# Fitting a nanobody to the loops of a bacterial pathogenesis-related protein 1

A site made mostly of loops poses an awkward chemical problem: charged side chains, nonpolar patches and exposed backbone lie close together, and any polar group that a binder buries needs a partner to replace water. A nanobody faced such a surface on a bacterial pathogenesis-related protein 1. The structures and the changes in binding were all computed, not measured.

Target sequence: MKPSVLSILAFLLSASMASYAANREPKDMAGHMIRAHNQIRKSLDLEGLTWSEPIAAYARQWAKHLATRGGCAMKHRPRTGKYAQRYGENIYWASPTRWSDGRREVQSIDPGVPVKRWADEAANYDYPTNTCDPGKVCGHYTQVVWRNSKQLGCAMALCPNKGQIWVCNYDPPGNYIGEKPY

Starting nanobody: QVQLVESGGGLVQAGDSLRLACAASGITFSDYNMGWFRQAPGKEREYIARITPGDGRAYYADSVKGRYTISRDNAKNTAYLQMNSLKPEDTANYYCAADTFGFGSGYRIEYLYWGQGTQVTVSS

Predicted complex (target, then binder):
Amino acid sequence: MKPSVLSILAFLLSASMASYAANREPKDMAGHMIRAHNQIRKSLDLEGLTWSEPIAAYARQWAKHLATRGGCAMKHRPRTGKYAQRYGENIYWASPTRWSDGRREVQSIDPGVPVKRWADEAANYDYPTNTCDPGKVCGHYTQVVWRNSKQLGCAMALCPNKGQIWVCNYDPPGNYIGEKPY
Amino acid sequence: QVQLVESGGGLVQAGDSLRLACAASGITFSDYNMGWFRQAPGKEREYIARITPGDGRAYYADSVKGRYTISRDNAKNTAYLQMNSLKPEDTANYYCAADTFGFGSGYRIEYLYWGQGTQVTVSS
């Protein structure tokens, strides 16, 4: 009886985590993404972004492609062809949770996490010279705070290996060479 | 085969005007951002101006605002850079560039196609 009860409880806990992971995208993706972006943009006195469901569908197409045919790796849309880039683009990848018994599970990640990760690049960015610290990356931050970007759409896709890909797209795009974000 | 060919460079005096042209072939020109850059001897290439496809919105580097105007004529597959009130500091090789979209998770959008350049020399 005790081993059977423990097995039932472990099964129920596993089912709960599996059920949560099977929900694909977090509830209110749009609201969370807009709040996270617009908190940062407001701190720089920038106009807030608005959500675009067509742009979110565009982001979802690429996220699904990366998750299924792209090896669950962060790769930007190519310059030409079927998936050619039309908007600005930020990508985030998260590995599976790995348990000591070898199980893998999809991490529960709030939409604010990718946005914070992108915005943290501000520490590497020197606005007066419009430069990034040597060997660092700043382009995710500069796109988040790109003044002339007006609309945002984001999506997430689960990978077969229990990793996940997050994609946000921005219209108009930012990050043109030589131009400051704001 | 895509080609961008700049023209209109030359030797002028300070205060003069010049108009550069960039003739494009091998692309659907109306779908491309067109940009102008310059490079003086011993210096890094400098962004000058960009004009968007569609609405034709223009953007300028601070160093040339108010003196330069970028434009495009989609019927002629040509972008232009009108340069007024030229200074000796404007002396450089001027390049046009074309790209369907700016893209980068880095800091830079790499333009897909580049011209060979046209020399502008401004004497005092």

Numbering runs sequentially along each chain, without an antibody scheme. The starting nanobody served as the first lead, and each trial was built on and compared with the current lead.

## Trial 1: E110R

E110R in CDR3 sharply decreased predicted affinity and was dropped. The glutamate had only grazed target R79 and I177, and the variant could not be placed reliably. Repulsion from R79 was possible but unconfirmed.

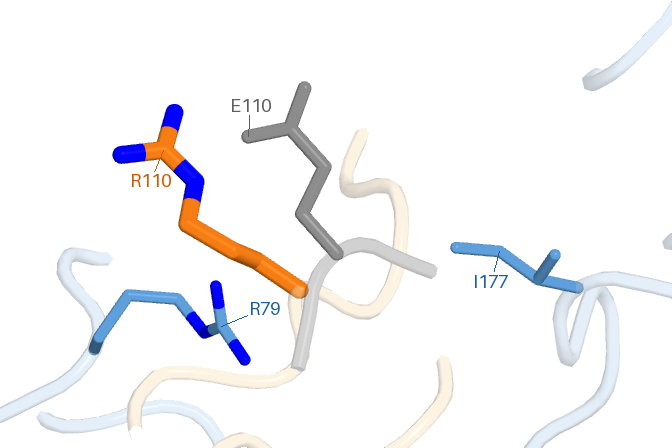
E110R laid onto the earlier pose, with the old side chain gray, the new one orange, and target R79 and I177 blue. Dashes in these pictures mark polar contacts in a single prediction; the description keeps to bonds found in a majority of the models.

## Trial 2: N33Y

N33Y in CDR1 was disfavored by the calculation and discarded. The asparagine had rested against target Y176. A bulky ring may have fitted poorly there, but no dependable pose emerged to show it.

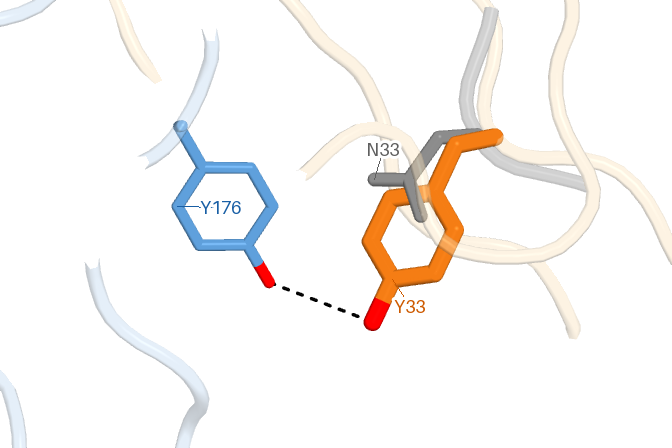
N33Y beside target Y176.

## Trial 3: F101R and I109R

With F101R and I109R in CDR3, computed binding went up, and this variant became the current lead. F101 had lain against target Q85, R86 and P173. R101 instead formed a salt bridge with target D171 and hydrogen-bonded to the R86 backbone, while its own backbone bonded to Y176.

I109 had skimmed target N175 and I177, whereas R109 leaned on target R79 despite their shared charge. Binder L112 also reached R79, and binder F103 traded packing against target H76 and Q85 for Y176. The new polar bonds plausibly helped, but neither edit was tested alone.

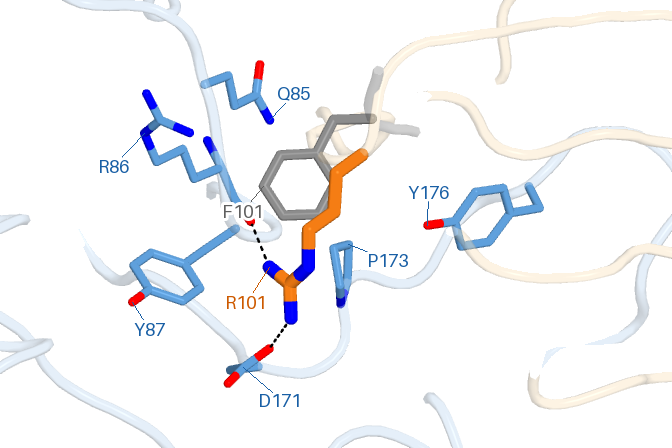
F101R among target Q85, R86, D171, P173 and Y176.

## Trial 4: T100Y and R108V

The predicted effect of T100Y with R108V was negative, so neither was kept. T100 had brushed target R79, and Y100 met A84. V108 touched target I177 but gave up the arginine's contact with N175 and hydrogen bond to the E179 backbone. Binder R101 also lost its salt bridge. These losses may have outweighed new contacts with target E89 and H76.

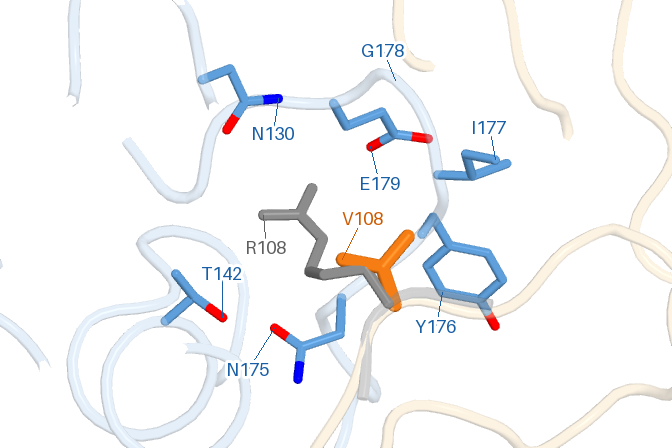
R108V with target N175, I177 and E179 among its neighbors.

## Trial 5: S105T

S105T left computed binding about level and was not adopted. A backbone hydrogen bond to target N175 gave way to packing against H76, and binder Y47 lost a hydrogen bond to target E179. The exchange seemed roughly even.

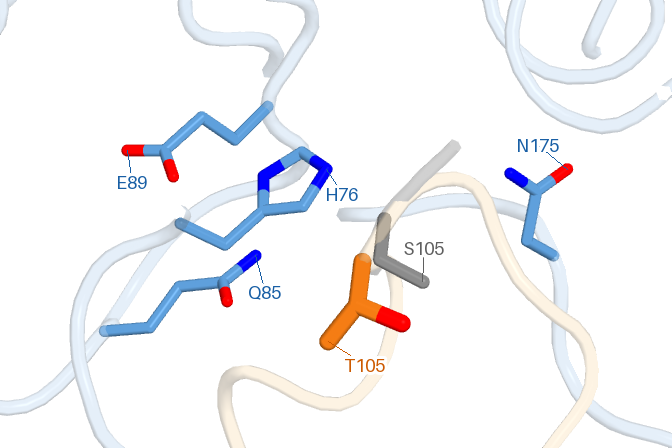
S105T near target H76, Q85, E89 and N175.

## Trial 6: G104R

Predicted affinity decreased with G104R, and glycine stayed. Its backbone had hydrogen-bonded to target Q85. The arginine lost that bond and brought positive charge near target R79, apparently without compensation.

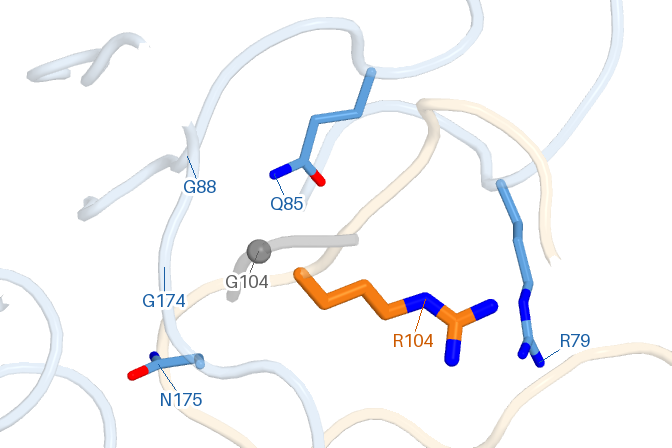
G104R with target R79, Q85, G174 and N175.

## Trial 7: R109W

R109W sent computed binding down and was set aside. Tryptophan kept the contact with target R79 and removed the like-charge pairing, yet binder Y47 lost its hydrogen bond to target E179, and binder R101 its salt bridge to target D171. The large ring may have shifted the wider interface.

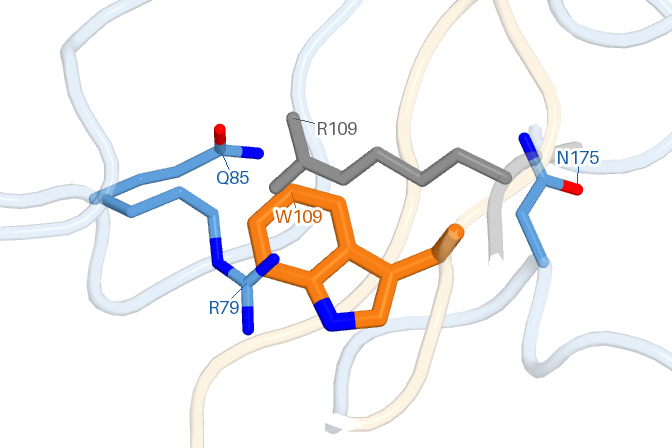
R109W beside target R79, Q85 and N175.

## Trial 8: E110P

E110P was favored by the calculation and joined the current lead. The glutamate's backbone had hydrogen-bonded to target R79, while proline only brushed R79 and I177, so the contacts did not explain the gain. Proline restricts backbone rotation and may have steadied CDR3.

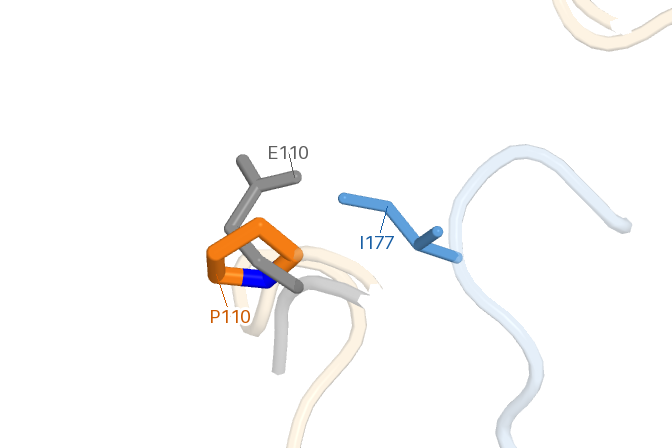
E110P next to target I177.

## Trial 9: Y107L

Y107L made little difference to predicted affinity, so tyrosine remained. It had touched target Y125, N130 and T142, while leucine found no lasting partner. Contact with target N175 passed from binder F103 to R108. The ring's packing appeared dispensable.

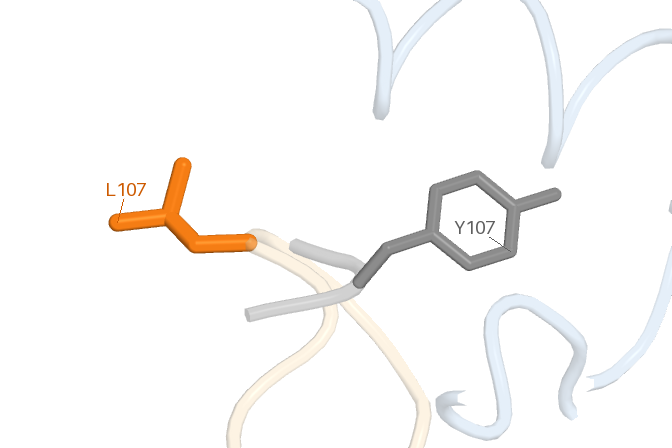
Y107L with the old binder laid onto the new pose and no target residue close enough to draw.

## Trial 10: Y107K and L112P

Together, Y107K and L112P had a strongly negative predicted effect and were rejected. Lysine kept none of the tyrosine's contacts. P112 still met target R79, as leucine had, but binder R109 slipped off R79 and binder F103 off target N175. Since leucine had been tolerated at 107, the added charge or the proline's backbone constraint seemed likelier causes than the missing ring.

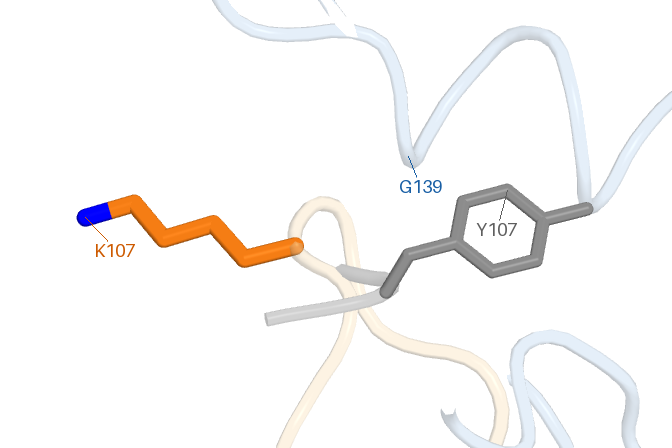
Y107K near target G139, with the old binder laid onto the new pose.

## Trial 11: T100I and R101F

Computed binding went down with T100I and the reversion R101F, leaving the current lead unchanged. I100 lost threonine's faint touch on target R79. F101 rested on target Q85 but could not reproduce arginine's bonds to D171 and the R86 backbone. Packing against target Y176, N148 and N175 also receded elsewhere. This fitted a polar role for position 101 without isolating it.

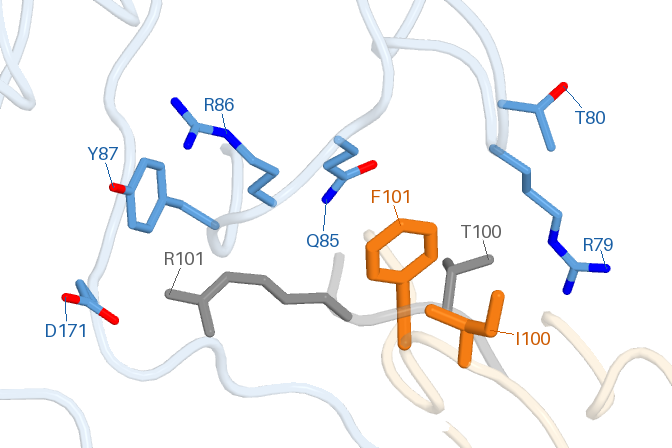
R101F and T100I with target R79, Q85, R86 and D171.

## Trial 12: F103G

F103G greatly increased predicted affinity and was carried forward. Phenylalanine had lain against target N175 and Y176, with a backbone hydrogen bond to Q85. Glycine itself made only glancing contact, but its neighbors gained backbone hydrogen bonds: binder G102 with target Q85, G104 with target G174, and G106 with target G139. Removing the ring probably let the loop settle closer and pair its main chain with the target's.

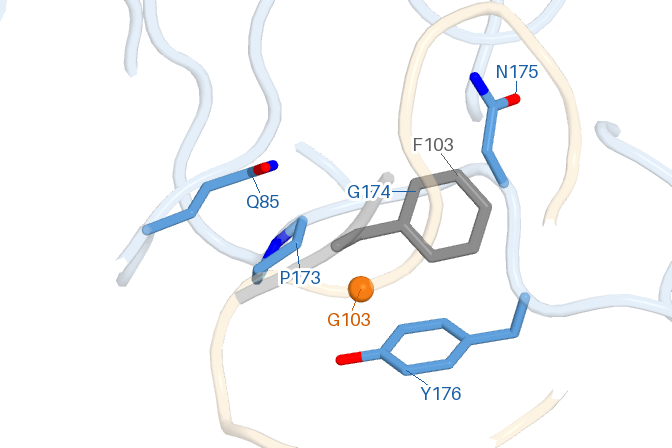
F103G beside target Q85, P173, G174, N175 and Y176.

## Trial 13: N33Y

On the current lead, N33Y was strongly disfavored by the calculation and again discarded. Both asparagine and tyrosine touched and hydrogen-bonded to target Y176, so the contacts offered no explanation. Limited room would fit both trials of this edit.

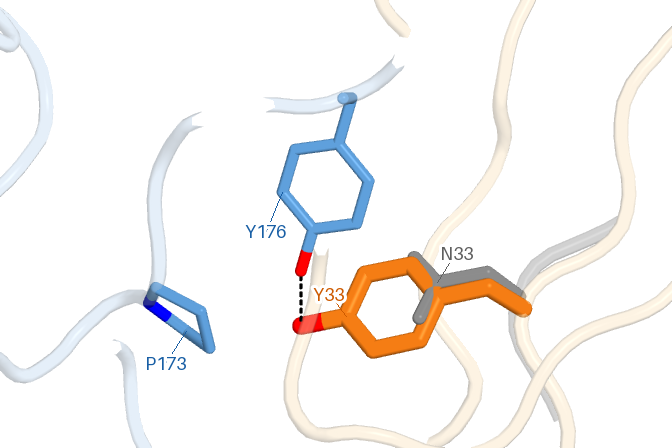
N33Y with target P173 and Y176.

## Trial 14: G102I

G102I drove computed binding far down and was not retained. Isoleucine pressed against target R79, Q85 and R86, but glycine's backbone hydrogen bonds to Q85 vanished. The branched side chain likely held the main chain away from its partner.

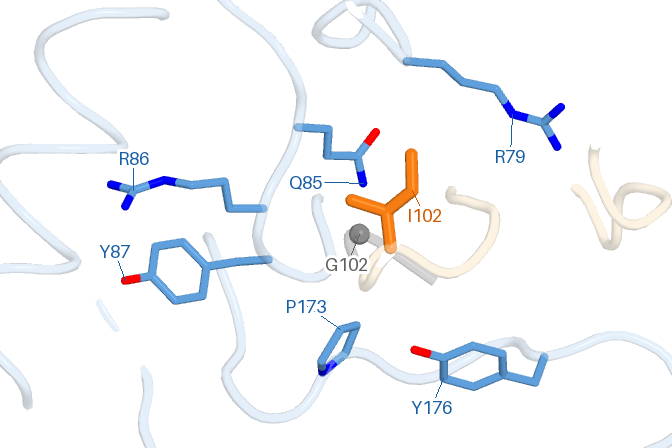
G102I among target R79, Q85, R86 and Y176.

## Trial 15: G106Q and Y107I

The predicted effect of G106Q with Y107I was roughly neutral, and the current lead stood. Q106 kept the backbone bond to target G139, added hydrogen bonds to H76, N90 and the E89 backbone, and nestled against V137, G139 and H140. However, I107 lost tyrosine's contacts with target H76 and V137, and binder S105 lost its bond to target N175. Those losses, or the cost of stripping water from glutamine, may have cancelled the gains.

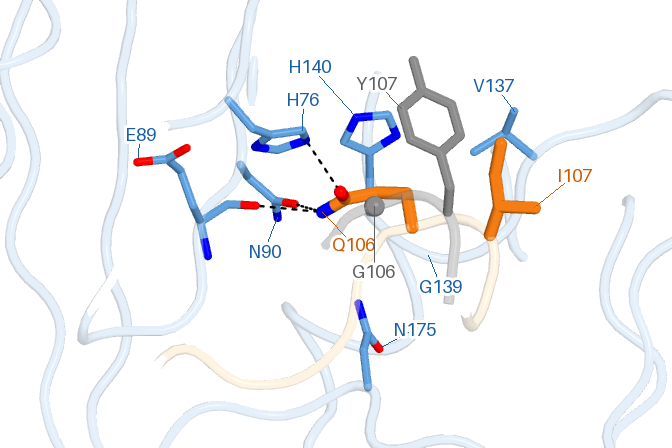
G106Q and Y107I near target H76, E89, N90, V137 and G139.

## Trial 16: R109D

Predicted affinity decreased with R109D, so arginine stayed. It had lain along target R79 and hydrogen-bonded to Q85, whereas aspartate scarcely reached R79 and I177. Binder Y107 and R108 lost packing too. Together with the tryptophan result, this suggested that a long, flexible, polar side chain mattered more than opposite charge.

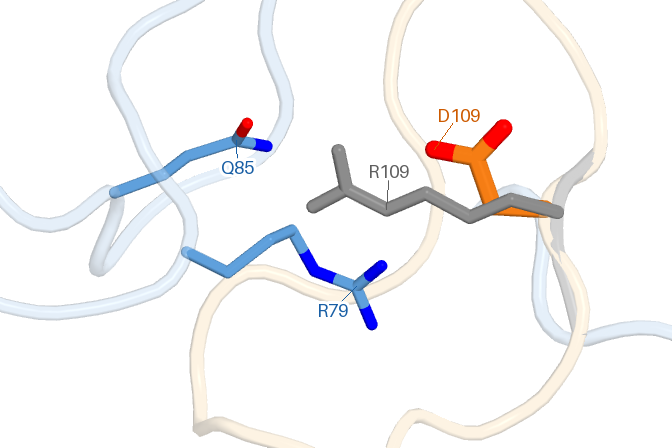
R109D beside target R79 and Q85.

## Trial 17: S105T and R108Y

S105T with R108Y left computed binding essentially unchanged, and neither was adopted. Threonine preserved serine's contacts with target H76 and N175. Y108 still touched target N175 and exchanged arginine's bond to the E179 backbone for one to T142, adding packing against G139, T142 and I177. The two arrangements appeared comparable.

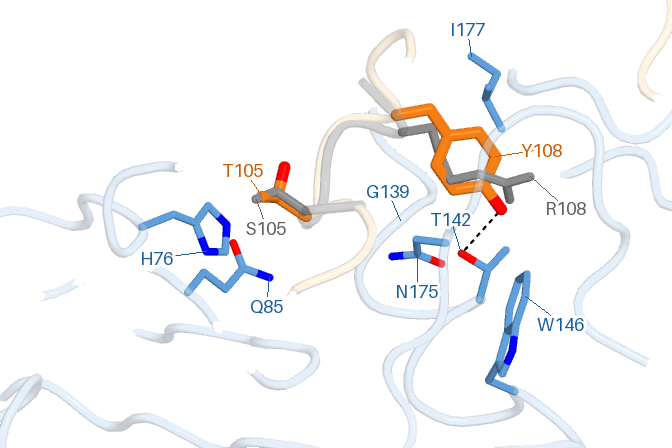
R108Y and S105T with target H76, G139, T142, N175 and I177.

## The resulting design

The best design came from trial 12 and carried F101R, F103G, I109R and E110P. Its predicted binding was far better than the start's, and its interface was modelled with confidence.

Final sequence: QVQLVESGGGLVQAGDSLRLACAASGITFSDYNMGWFRQAPGKEREYIARITPGDGRAYYADSVKGRYTISRDNAKNTAYLQMNSLKPEDTANYYCAADTRGGGSGYRRPYLYWGQGTQVTVSS

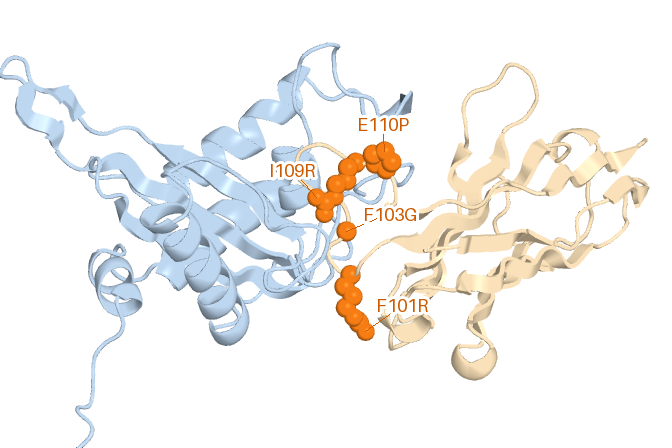
The final complex, with the target pale blue, the binder pale orange and side chains that differ from the start as orange spheres.

## What this target wants from a binder

The predictions favored a CDR3 that reached the target's loops with its backbone. Glycines at binder positions 102 to 104 supported hydrogen bonding to target Q85 and G174, and the bulky alternative at each fared worse.

Around that stretch, they favored arginine at 109 against target R79 and Q85, and proline at 110. Arginine at 101 also appeared useful, although it was only tested in paired edits and its salt bridge to target D171 was absent from the final model. Compact N33 suited target Y176. Binder F37, Y47 and R50 covered target Y176 through E179, and binder D99 paired with target R79, but these four were never varied.

Binder positions 105 to 108 tolerated several substitutions, though extra contacts there brought no predicted gain. The calculations argued against tyrosine at 33, tryptophan or aspartate at 109, arginine at 110, the pairs T100Y with R108V and Y107K with L112P, and bulk within the glycine stretch.